The surface this nanobody covers is mostly helical, with a cluster of positively charged arginines beside a stretch of aromatic and aliphatic side chains. It belongs to a bacterial protein containing the C-terminal domain of an IS116/IS110/IS902 transposase.

Target sequence: MQLNTELTREKNRRHAAEFGGARADVIAHDIEINIGHLERRIERMHDSGLKLVRGVPALATKLAHLVSAKGIAETSAMRLLAELLVLPDDLAAPQWVAHAGLDPRPYDSGTSVHRPRRISKVGNRHLRAALYIPALVAIQYEPNVKAFYNKLVTAGKKPMQAVVAVMRKLLHAIWGMLKHDQDFDGEKFFKIATKNA

Starting nanobody: EVQLVESGGGVVQPGGSLRLSCAASGSISDINIPAWYRQAPGKQRELVALIDDNIPIFSADSVKGRFTISRVNAKDTVYLQMNSLRPEDTALYYCYMVVDDGDGFKEYWGQGTLVTVSS

Co-folded model of the target and the binder:
Amino acid sequence: MQLNTELTREKNRRHAAEFGGARADVIAHDIEINIGHLERRIERMHDSGLKLVRGVPALATKLAHLVSAKGIAETSAMRLLAELLVLPDDLAAPQWVAHAGLDPRPYDSGTSVHRPRRISKVGNRHLRAALYIPALVAIQYEPNVKAFYNKLVTAGKKPMQAVVAVMRKLLHAIWGMLKHDQDFDGEKFFKIATKNA
Amino acid sequence: EVQLVESGGGVVQPGGSLRLSCAASGSISDINIPAWYRQAPGKQRELVALIDDNIPIFSADSVKGRFTISRVNAKDTVYLQMNSLRPEDTALYYCYMVVDDGDGFKEYWGQGTLVTVSS
Repeated sequence: MQLNTELTREKNRRHAAEFGGARADVIAHDIEINIGHLERRIERMHDSGLKLVRGVPALATKLAHLVSAKGIAETSAMRLLAELLVLPDDLAAPQWVAHAGLDPRPYDSGTSVHRPRRISKVGNRHLRAALYIPALVAIQYEPNVKAFYNKLVTAGKKPMQAVVAVMRKLLHAIWGMLKHDQDFDGEKFFKIATKNA
Repeated sequence: EVQLVESGGGVVQPGGSLRLSCAASGSISDINIPAWYRQAPGKQRELVALIDDNIPIFSADSVKGRFTISRVNAKDTVYLQMNSLRPEDTALYYCYMVVDDGDGFKEYWGQGTLVTVSS
């Protein structure tokens, strides 16, 4: 988090320095060295997190299961594990979906008795964000996820509604993968119609 | 609520470079995910690059190593640096952002900026 902020600040300084003349060349060189240093520190922290996870066999297996799904890179898998492993072991998949705030109508707008969902949603927002990127990538690269998405849009769903449906279904799949020590199975996710489709 | 305005498109020779900019304004929550898409004539819209928390997370295989997404949080500006441009990079490039303000996801698109790589 903090290192990414510093990297962004240095890249902004590089952009501004590009307007300068000969005097800016010295400043630009120093900025390039700082950017390189920050990028290496961020990579070392990511590598350290991966080494820690890989050193614990149960976590390493879970990470490998997640990465087996096209669209879930190691960074996304680590974020998903961080958000999901703090949950009680006995939750079912629909409870994970509810925790992420991905239910279609989780809140009845007609009553003032309900607590504002926004106040207690910090964990929910992080889990949703961790699912969104894999969903977008999987829609483009995973054939079964793509087919599911396209079916929904063709049936009249708006693109964002279809993405949220992919996120819900992907979270169900992730629950099953972690619960049963299985890799992602696209045919379990959504069967692609063959020549009869 | 959120408005995205792209700039920086134009005509460039093969091997050249362009930098696209996307200025974001409006009610942007702390959970937002910017991206760049493109659509070449006669093709489907393609996700080009994604950035999360100022870390580039994804680049399409067709642009990997040549295009870099970046972000300036102080100005709510997202960039796509395009190097070593090829004729197949000719497309309408869209800035994209999804925002999660707790009430659900809202996606926003820019109007697109045209990049033409002449050969």

The structures and binding effects described here may look convincing, but all are computed and none is measured. Residues are numbered sequentially along each chain, without an antibody numbering scheme. CDR1, CDR2 and CDR3 are the nanobody's binding loops. Each step makes replacements in the binder and is compared with the parent, the best design up to that point.

## Step 1: Position 96

Problem: What does Tyr96→Leu do in CDR3?

Solution: It causes a large predicted loss. Tyr96 hydrogen-bonds to target Tyr132, which leucine's side chain cannot do. The variant cannot be placed reliably on the target, so blaming the missing ring or hydroxyl is only an inference.

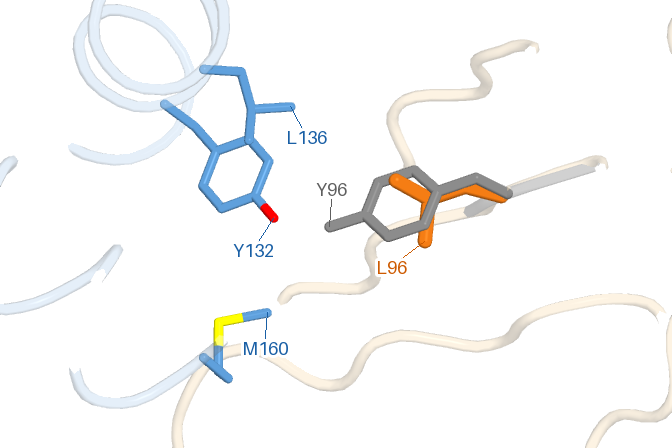
Tyr96→Leu near target Tyr132, Leu136 and Met160, with the old side chain gray, the new one orange and target residues blue. Here and below, any dashes link polar atoms that lie close in one sampled model; a bond that most other predictions lack is treated as absent in the text.

## Step 2: Position 99

Problem: How does Val99→Thr, also in CDR3, fare?

Solution: Predicted affinity is higher, and this becomes the parent. Neither residue keeps in contact with the target, but the binder settles differently: its Ile55 reaches target His46, and its Asp100 gains a backbone hydrogen bond to target Arg125. Exchanging a methyl for a hydroxyl probably acts indirectly, through the loop's shape.

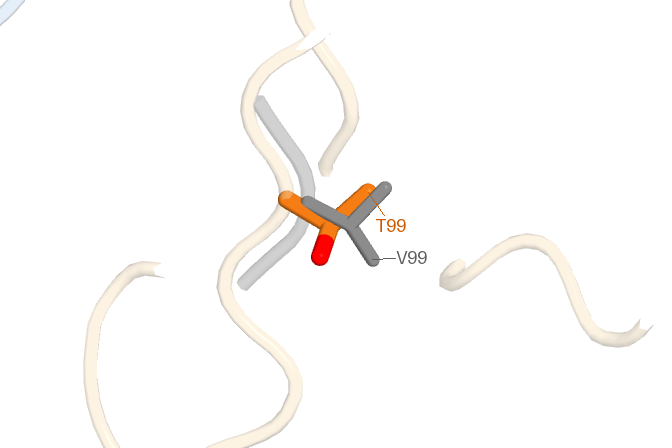
Val99→Thr, with no target residue near enough to draw.

## Step 3: Positions 57, 102 and 105

Problem: What follows from Ile57→Ser + Gly102→Ser + Phe105→Ile, across CDR2 and CDR3?

Solution: Predicted binding is about level, so the parent stays. Ser57 gives up isoleucine's packing against target Thr75 and Ile133, only grazing the latter. Ser102 makes a backbone hydrogen bond to target Lys121, and Ile105 keeps all of phenylalanine's partners.

As the binder repositions, its Asp100 takes over from Tyr96 in hydrogen-bonding to target Tyr132, while contacts with target His46 and Tyr141 lapse. Gains and losses may cancel.

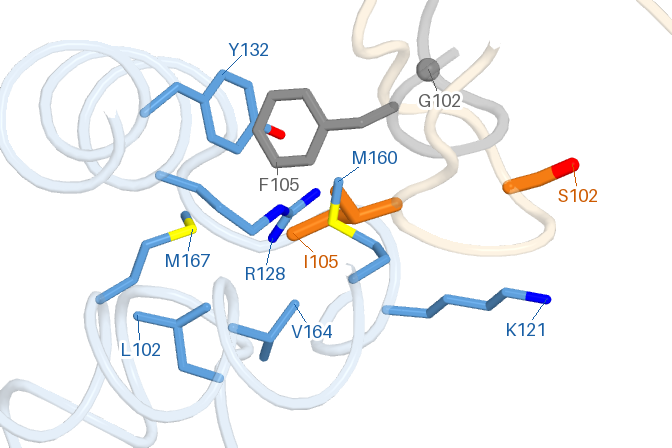
Phe105→Ile and Gly102→Ser among target Lys121, Arg128, Tyr132, Met160, Val164 and Met167.

## Step 4: Position 29

Problem: What is the effect of Ser29→Phe in CDR1?

Solution: The variant is a poorer predicted binder. Ser29 hydrogen-bonds to target Arg125, whereas phenylalanine finds no lasting partner. Binder Asp100 also loses its backbone bond to that arginine, suggesting that a small polar group suits this spot better than a bulky ring.

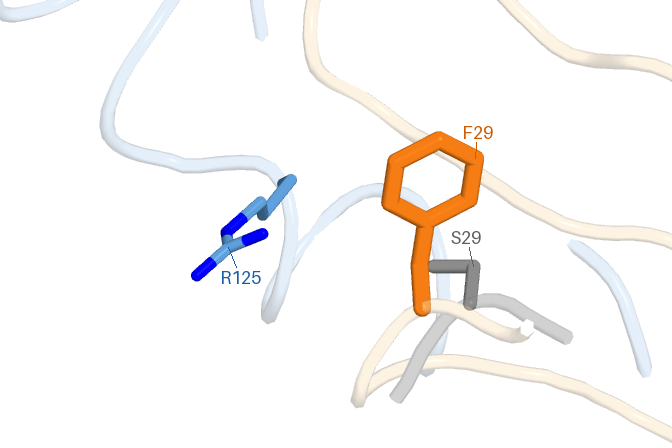
Ser29→Phe beside target Arg125.

## Step 5: Position 102

Problem: How does Gly102→Ser behave alone?

Solution: Predicted affinity is much lower. Gly102 brushes target Lys121, Arg125 and Arg128, while serine holds no contact here. Binder Leu50 gains target Leu136, and binder Ile57 loses target Thr75. These small changes do not explain so large a drop. Serine was tolerated in step 3, so its effect seems to depend on the accompanying replacements.

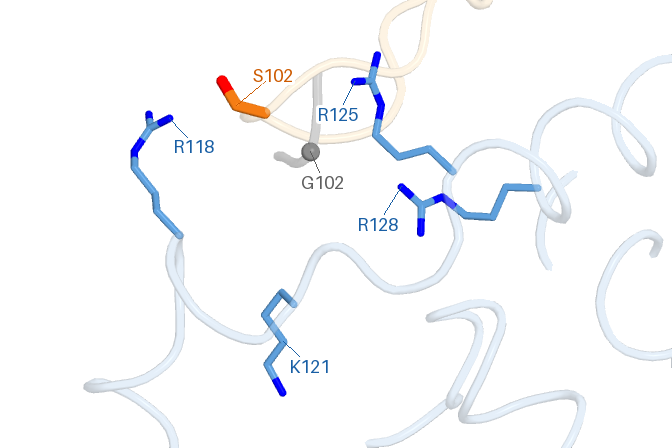
Gly102→Ser near target Arg118, Lys121, Arg125 and Arg128.

## Step 6: Positions 52 to 54

Problem: What does Asp52→Glu + Asp53→Tyr + Asn54→Phe do to CDR2?

Solution: There is no appreciable predicted change. Glu52 preserves the salt bridge to target Arg79 and the packing against Ile133. Tyr53 loses a faint contact with target Asn4, and Phe54 trades a hydrogen bond to target Glu39 for a glancing touch. Neither new ring finds a real seat, and the parent stays.

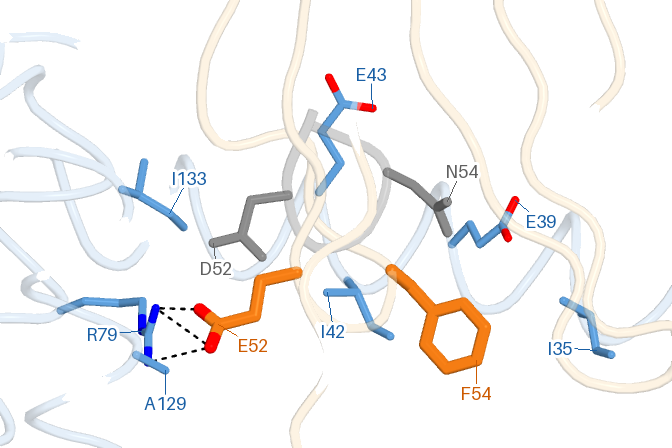
Asp52→Glu and Asn54→Phe near target Glu39, Arg79 and Ile133.

## Step 7: Positions 30, 52, 100 and 105

Problem: How does Asp30→Asn + Asp52→Ser + Asp100→Gly + Phe105→Thr, spanning all three loops, turn out?

Solution: The predicted loss is large, and no dependable binding geometry emerges. In the parent, these aspartates form salt bridges with target Arg125, Arg79 and Arg128, respectively, and Phe105 lies against Tyr132, Met160, Val164 and Met167. Removing both charge pairing and hydrophobic bulk is a plausible cause, though the blame cannot be divided.

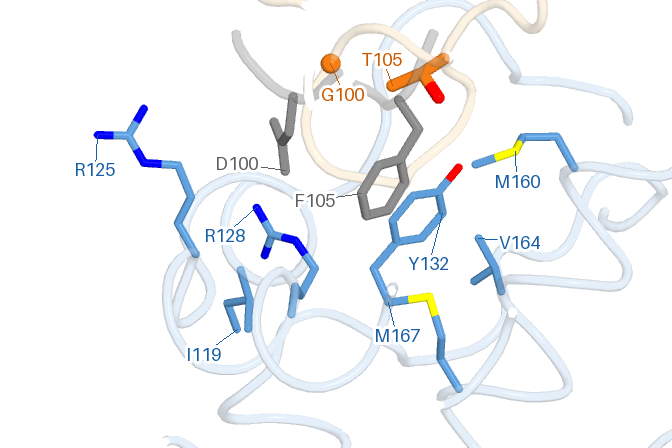
Phe105→Thr and Asp100→Gly near target Arg125, Arg128, Tyr132 and Met160.

## Step 8: Position 102

Problem: What happens with Gly102→Ala?

Solution: Predicted affinity is lower. Alanine meets target Pro116, but the binder moves, losing Asp100's backbone bond to target Arg125 and Phe105's contact with target Tyr132. Glycine permits backbone angles that other residues resist, which may matter in this version of the loop.

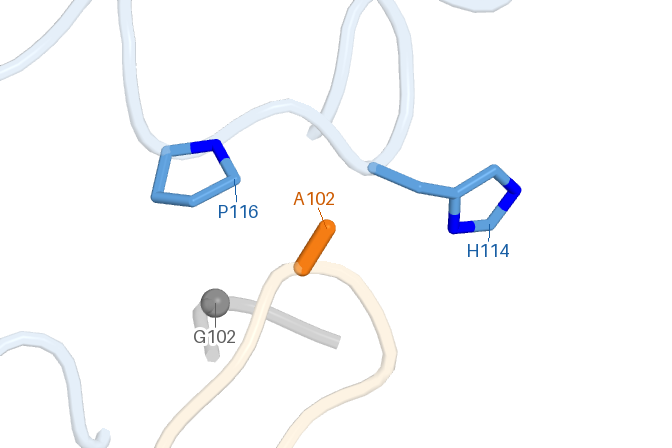
Gly102→Ala near target His114 and Pro116.

## Step 9: Positions 31, 57, 58 and 102

Problem: What comes of Ile31→Glu + Ile57→Phe + Phe58→Tyr + Gly102→Asp?

Solution: This is a far poorer predicted binder, with no trustworthy placement. The parent's Ile31 rests against target Arg125, its Ile57 against Thr75 and Ile133, and its Phe58 against Val137 and Tyr141. Added charge or bulk could upset these fits, and losing Gly102 is already costly alone. Acidic residues near an arginine cluster evidently guarantee nothing.

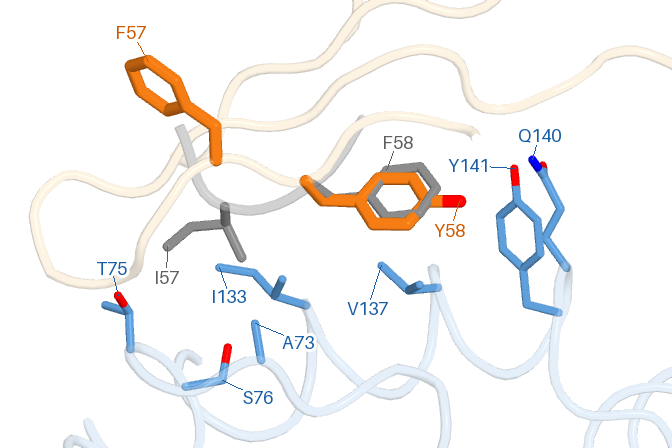
Ile57→Phe and Phe58→Tyr near target Thr75, Ile133, Val137 and Tyr141.

## Step 10: Position 100

Problem: What difference does Asp100→Glu make in CDR3?

Solution: Predicted affinity holds steady, and the parent is kept. Glutamate retains the backbone bond to target Arg125 and the salt bridge to Arg128, and also pairs its charge with Arg125. The extra bridge brings no clear benefit, perhaps because the longer chain has more freedom to lose.

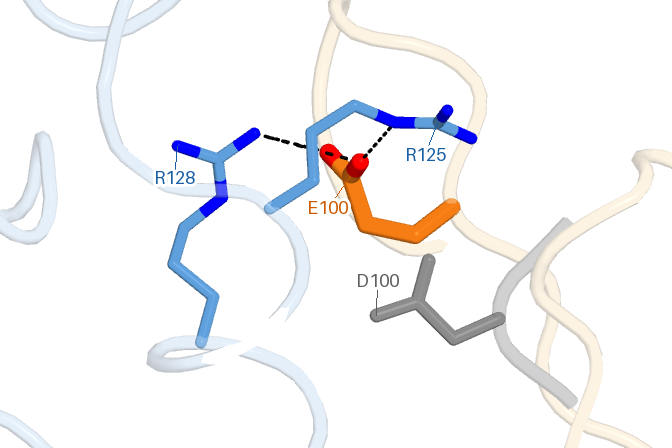
Asp100→Glu beside target Arg125 and Arg128.

## Step 11: Positions 31, 52, 58 and 102

Problem: How does Ile31→Val + Asp52→Ser + Phe58→Asp + Gly102→Thr compare?

Solution: A large predicted loss results. Val31 still touches target Arg125, but Ser52 reduces the salt bridge with target Arg79 to a hydrogen bond and leaves Ile133. Asp58 abandons target Val137 and Tyr141, a greasy patch ill suited to a carboxylate, and Thr102 finds no partner. Backbone bonds from binder Asp61 to target Tyr141 and binder Asp100 to target Arg125 also vanish. Several replacements could be responsible.

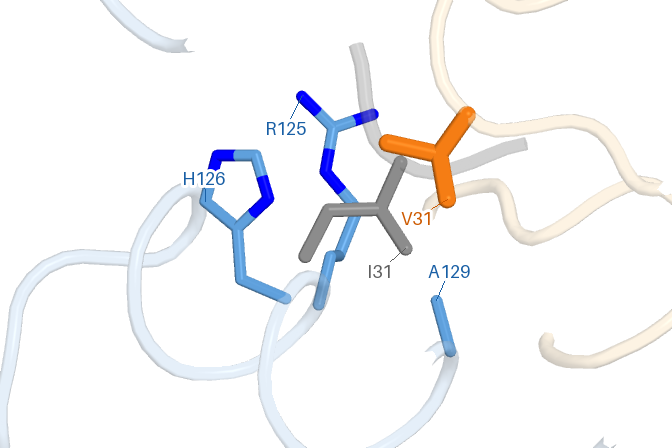
Ile31→Val near target Arg125, His126 and Ala129.

## Step 12: Position 96

Problem: What does Tyr96→Trp bring?

Solution: It brings a predicted loss, milder than leucine's. Tryptophan lies against target Tyr132 and Leu136 but lacks tyrosine's hydrogen bond to Tyr132. An aromatic ring may preserve part of the fit, yet more bulk here is no advantage.

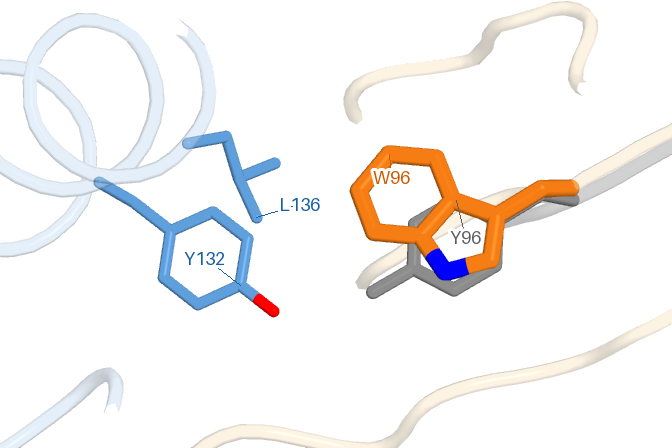
Tyr96→Trp beside target Tyr132 and Leu136.

## Step 13: Positions 31, 52, 54 and 105

Problem: What is the result of Ile31→Leu + Asp52→Tyr + Asn54→Asp + Phe105→Met?

Solution: The variant is a better predicted binder, and all four replacements pass into the new parent. Leu31 adds target Ala129 to its contact with Arg125. Tyr52 lies against target Arg79 and Ile133, replacing a salt bridge with packing, which arginine's flat end and long stem allow.

Asp54 lets go of target Glu39, a like charge. Met105 keeps target Arg128, Tyr132 and Met167 but loses Met160 and Val164, and contacts with target Val137 and His46 lapse at binder Leu47 and Ile55. Better packing at 31 and 52 may outweigh these losses, but no replacement is isolated.

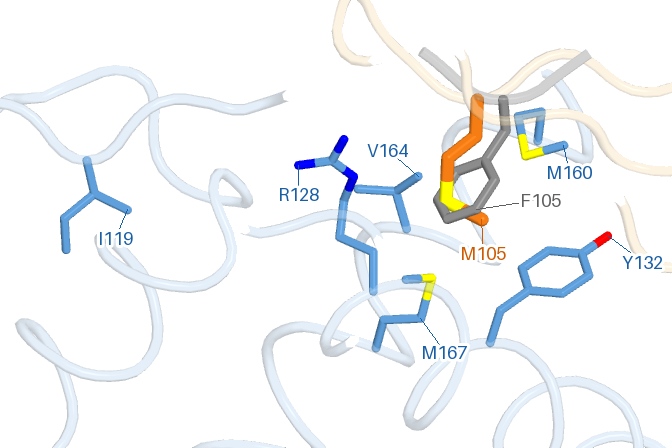
Phe105→Met among target Arg128, Tyr132, Met160, Val164 and Met167.

## Step 14: Positions 29, 52, 58 and 107

Problem: Where does Ser29→Gly + Tyr52→Phe + Phe58→Leu + Glu107→Ser lead?

Solution: Predicted affinity falls sharply. Phe52 keeps tyrosine's partners, but Gly29 loses a light touch on target Arg125. Leu58 holds target Val137 without reaching Tyr141, and in CDR3 Ser107 only skims target Met160, which glutamate lay against. Smaller side chains thinning the interface in several places may explain the loss.

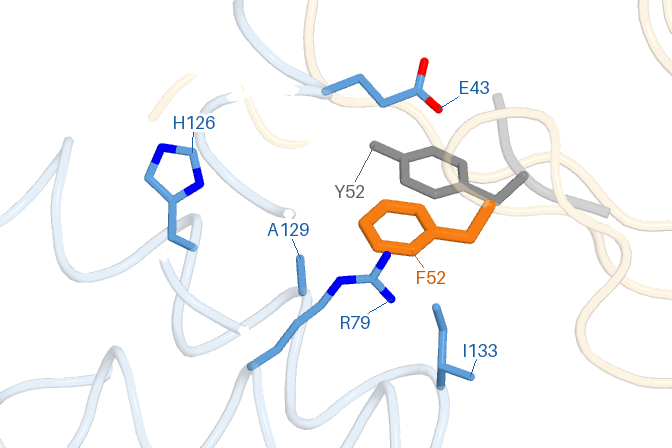
Tyr52→Phe near target Arg79, Ala129 and Ile133.

## Step 15: Positions 57, 96 and 98

Problem: How does Ile57→Ser + Tyr96→His + Val98→Trp perform?

Solution: It gives a predicted gain and becomes the parent. Ser57 exchanges packing against target Ile133 for a hydrogen bond to Arg79. His96 only grazes target Tyr132, but Trp98 spreads across Ala129, Tyr132 and Met160, where valine reached just Tyr132. Binder Met105 trades target Tyr132 for Val164. The broad tryptophan ring may compensate for the lost Tyr96 hydrogen bond, though the credit belongs to the set.

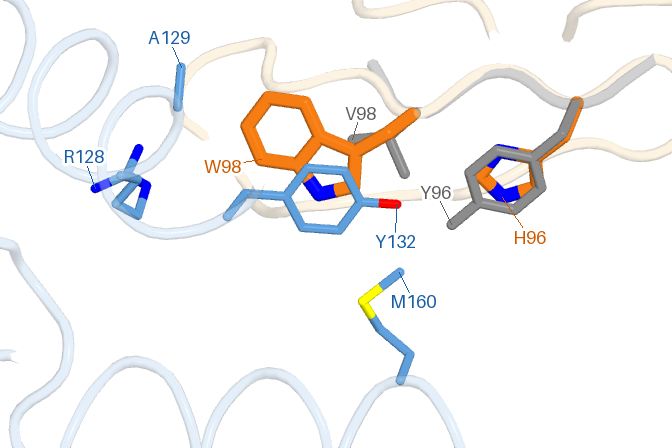
Val98→Trp and Tyr96→His near target Arg128, Ala129, Tyr132 and Met160.

## Step 16: Position 53

Problem: What does Asp53→Glu do in CDR2?

Solution: Predicted binding is essentially unchanged, so the parent stands. Aspartate scarcely reaches target Asn4, and glutamate has no persistent partner. This position appears peripheral.

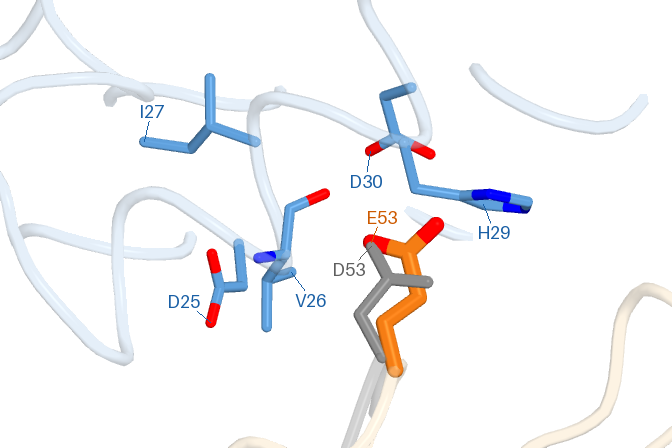
Asp53→Glu near target Asp25, Val26, Ile27, His29 and Asp30.

## Step 17: Position 107

Problem: What is the effect of Glu107→Val in CDR3?

Solution: The predicted result is a tie, and Glu107 stays. Both side chains rest against target Met160, suggesting that this contact needs carbon surface more than charge. Binder His96 gains a hydrogen bond and packing with target Tyr132, and Trp98 reaches target Arg128, while binder Leu47 loses target Leu136.

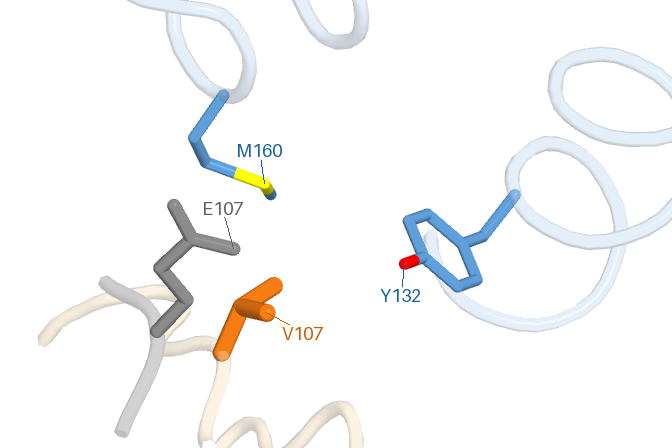
Glu107→Val near target Tyr132 and Met160.

## The resulting design

The best design is the one from step 15, a far better predicted binder than the start, with a confidently modelled interface. It carries Ile31→Leu + Asp52→Tyr + Asn54→Asp + Ile57→Ser + Tyr96→His + Val98→Trp + Val99→Thr + Phe105→Met.

Final nanobody: EVQLVESGGGVVQPGGSLRLSCAASGSISDLNIPAWYRQAPGKQRELVALIYDDIPSFSADSVKGRFTISRVNAKDTVYLQMNSLRPEDTALYYCHMWTDDGDGMKEYWGQGTLVTVSS

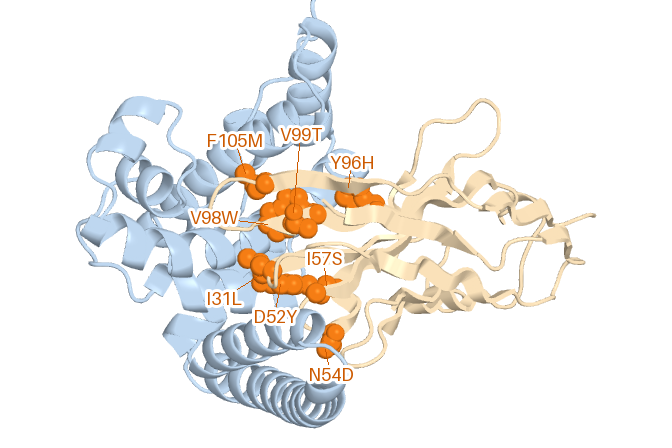
The whole final complex, with the target pale blue, the binder pale orange and side chains that differ from the start as orange spheres.

## What this target wants

At target Arg125 and Arg128, the predictions favor well-placed polar and acidic partners: binder Ser29, Asp30, and aspartate or glutamate at 100. Target Arg79 accepts either an acid at binder position 52 or Tyr52 with a hydrogen bond from Ser57.

The hydrophobic stretch favors broad nonpolar cover. Binder Leu31, Ile33, Leu50 and Tyr52 share target Ala129 and Ile133, Trp98 spans Tyr132 and Met160, and Met105 meets Val164 and Met167. Phe58 covers target Val137 and Tyr141, with the framework's Leu47 and Asp61 making backbone bonds to Gln140 and Tyr141. Binder Thr99 helps without touching the target, while positions 53 and 107 allow some variation.

The predictions argue against phenylalanine at binder position 29, leucine or tryptophan at 96, and replacing Gly102 on its own. With less certainty, because these changes came in groups, they also discourage shrinking Phe58 or removing several arginine-facing acids at once.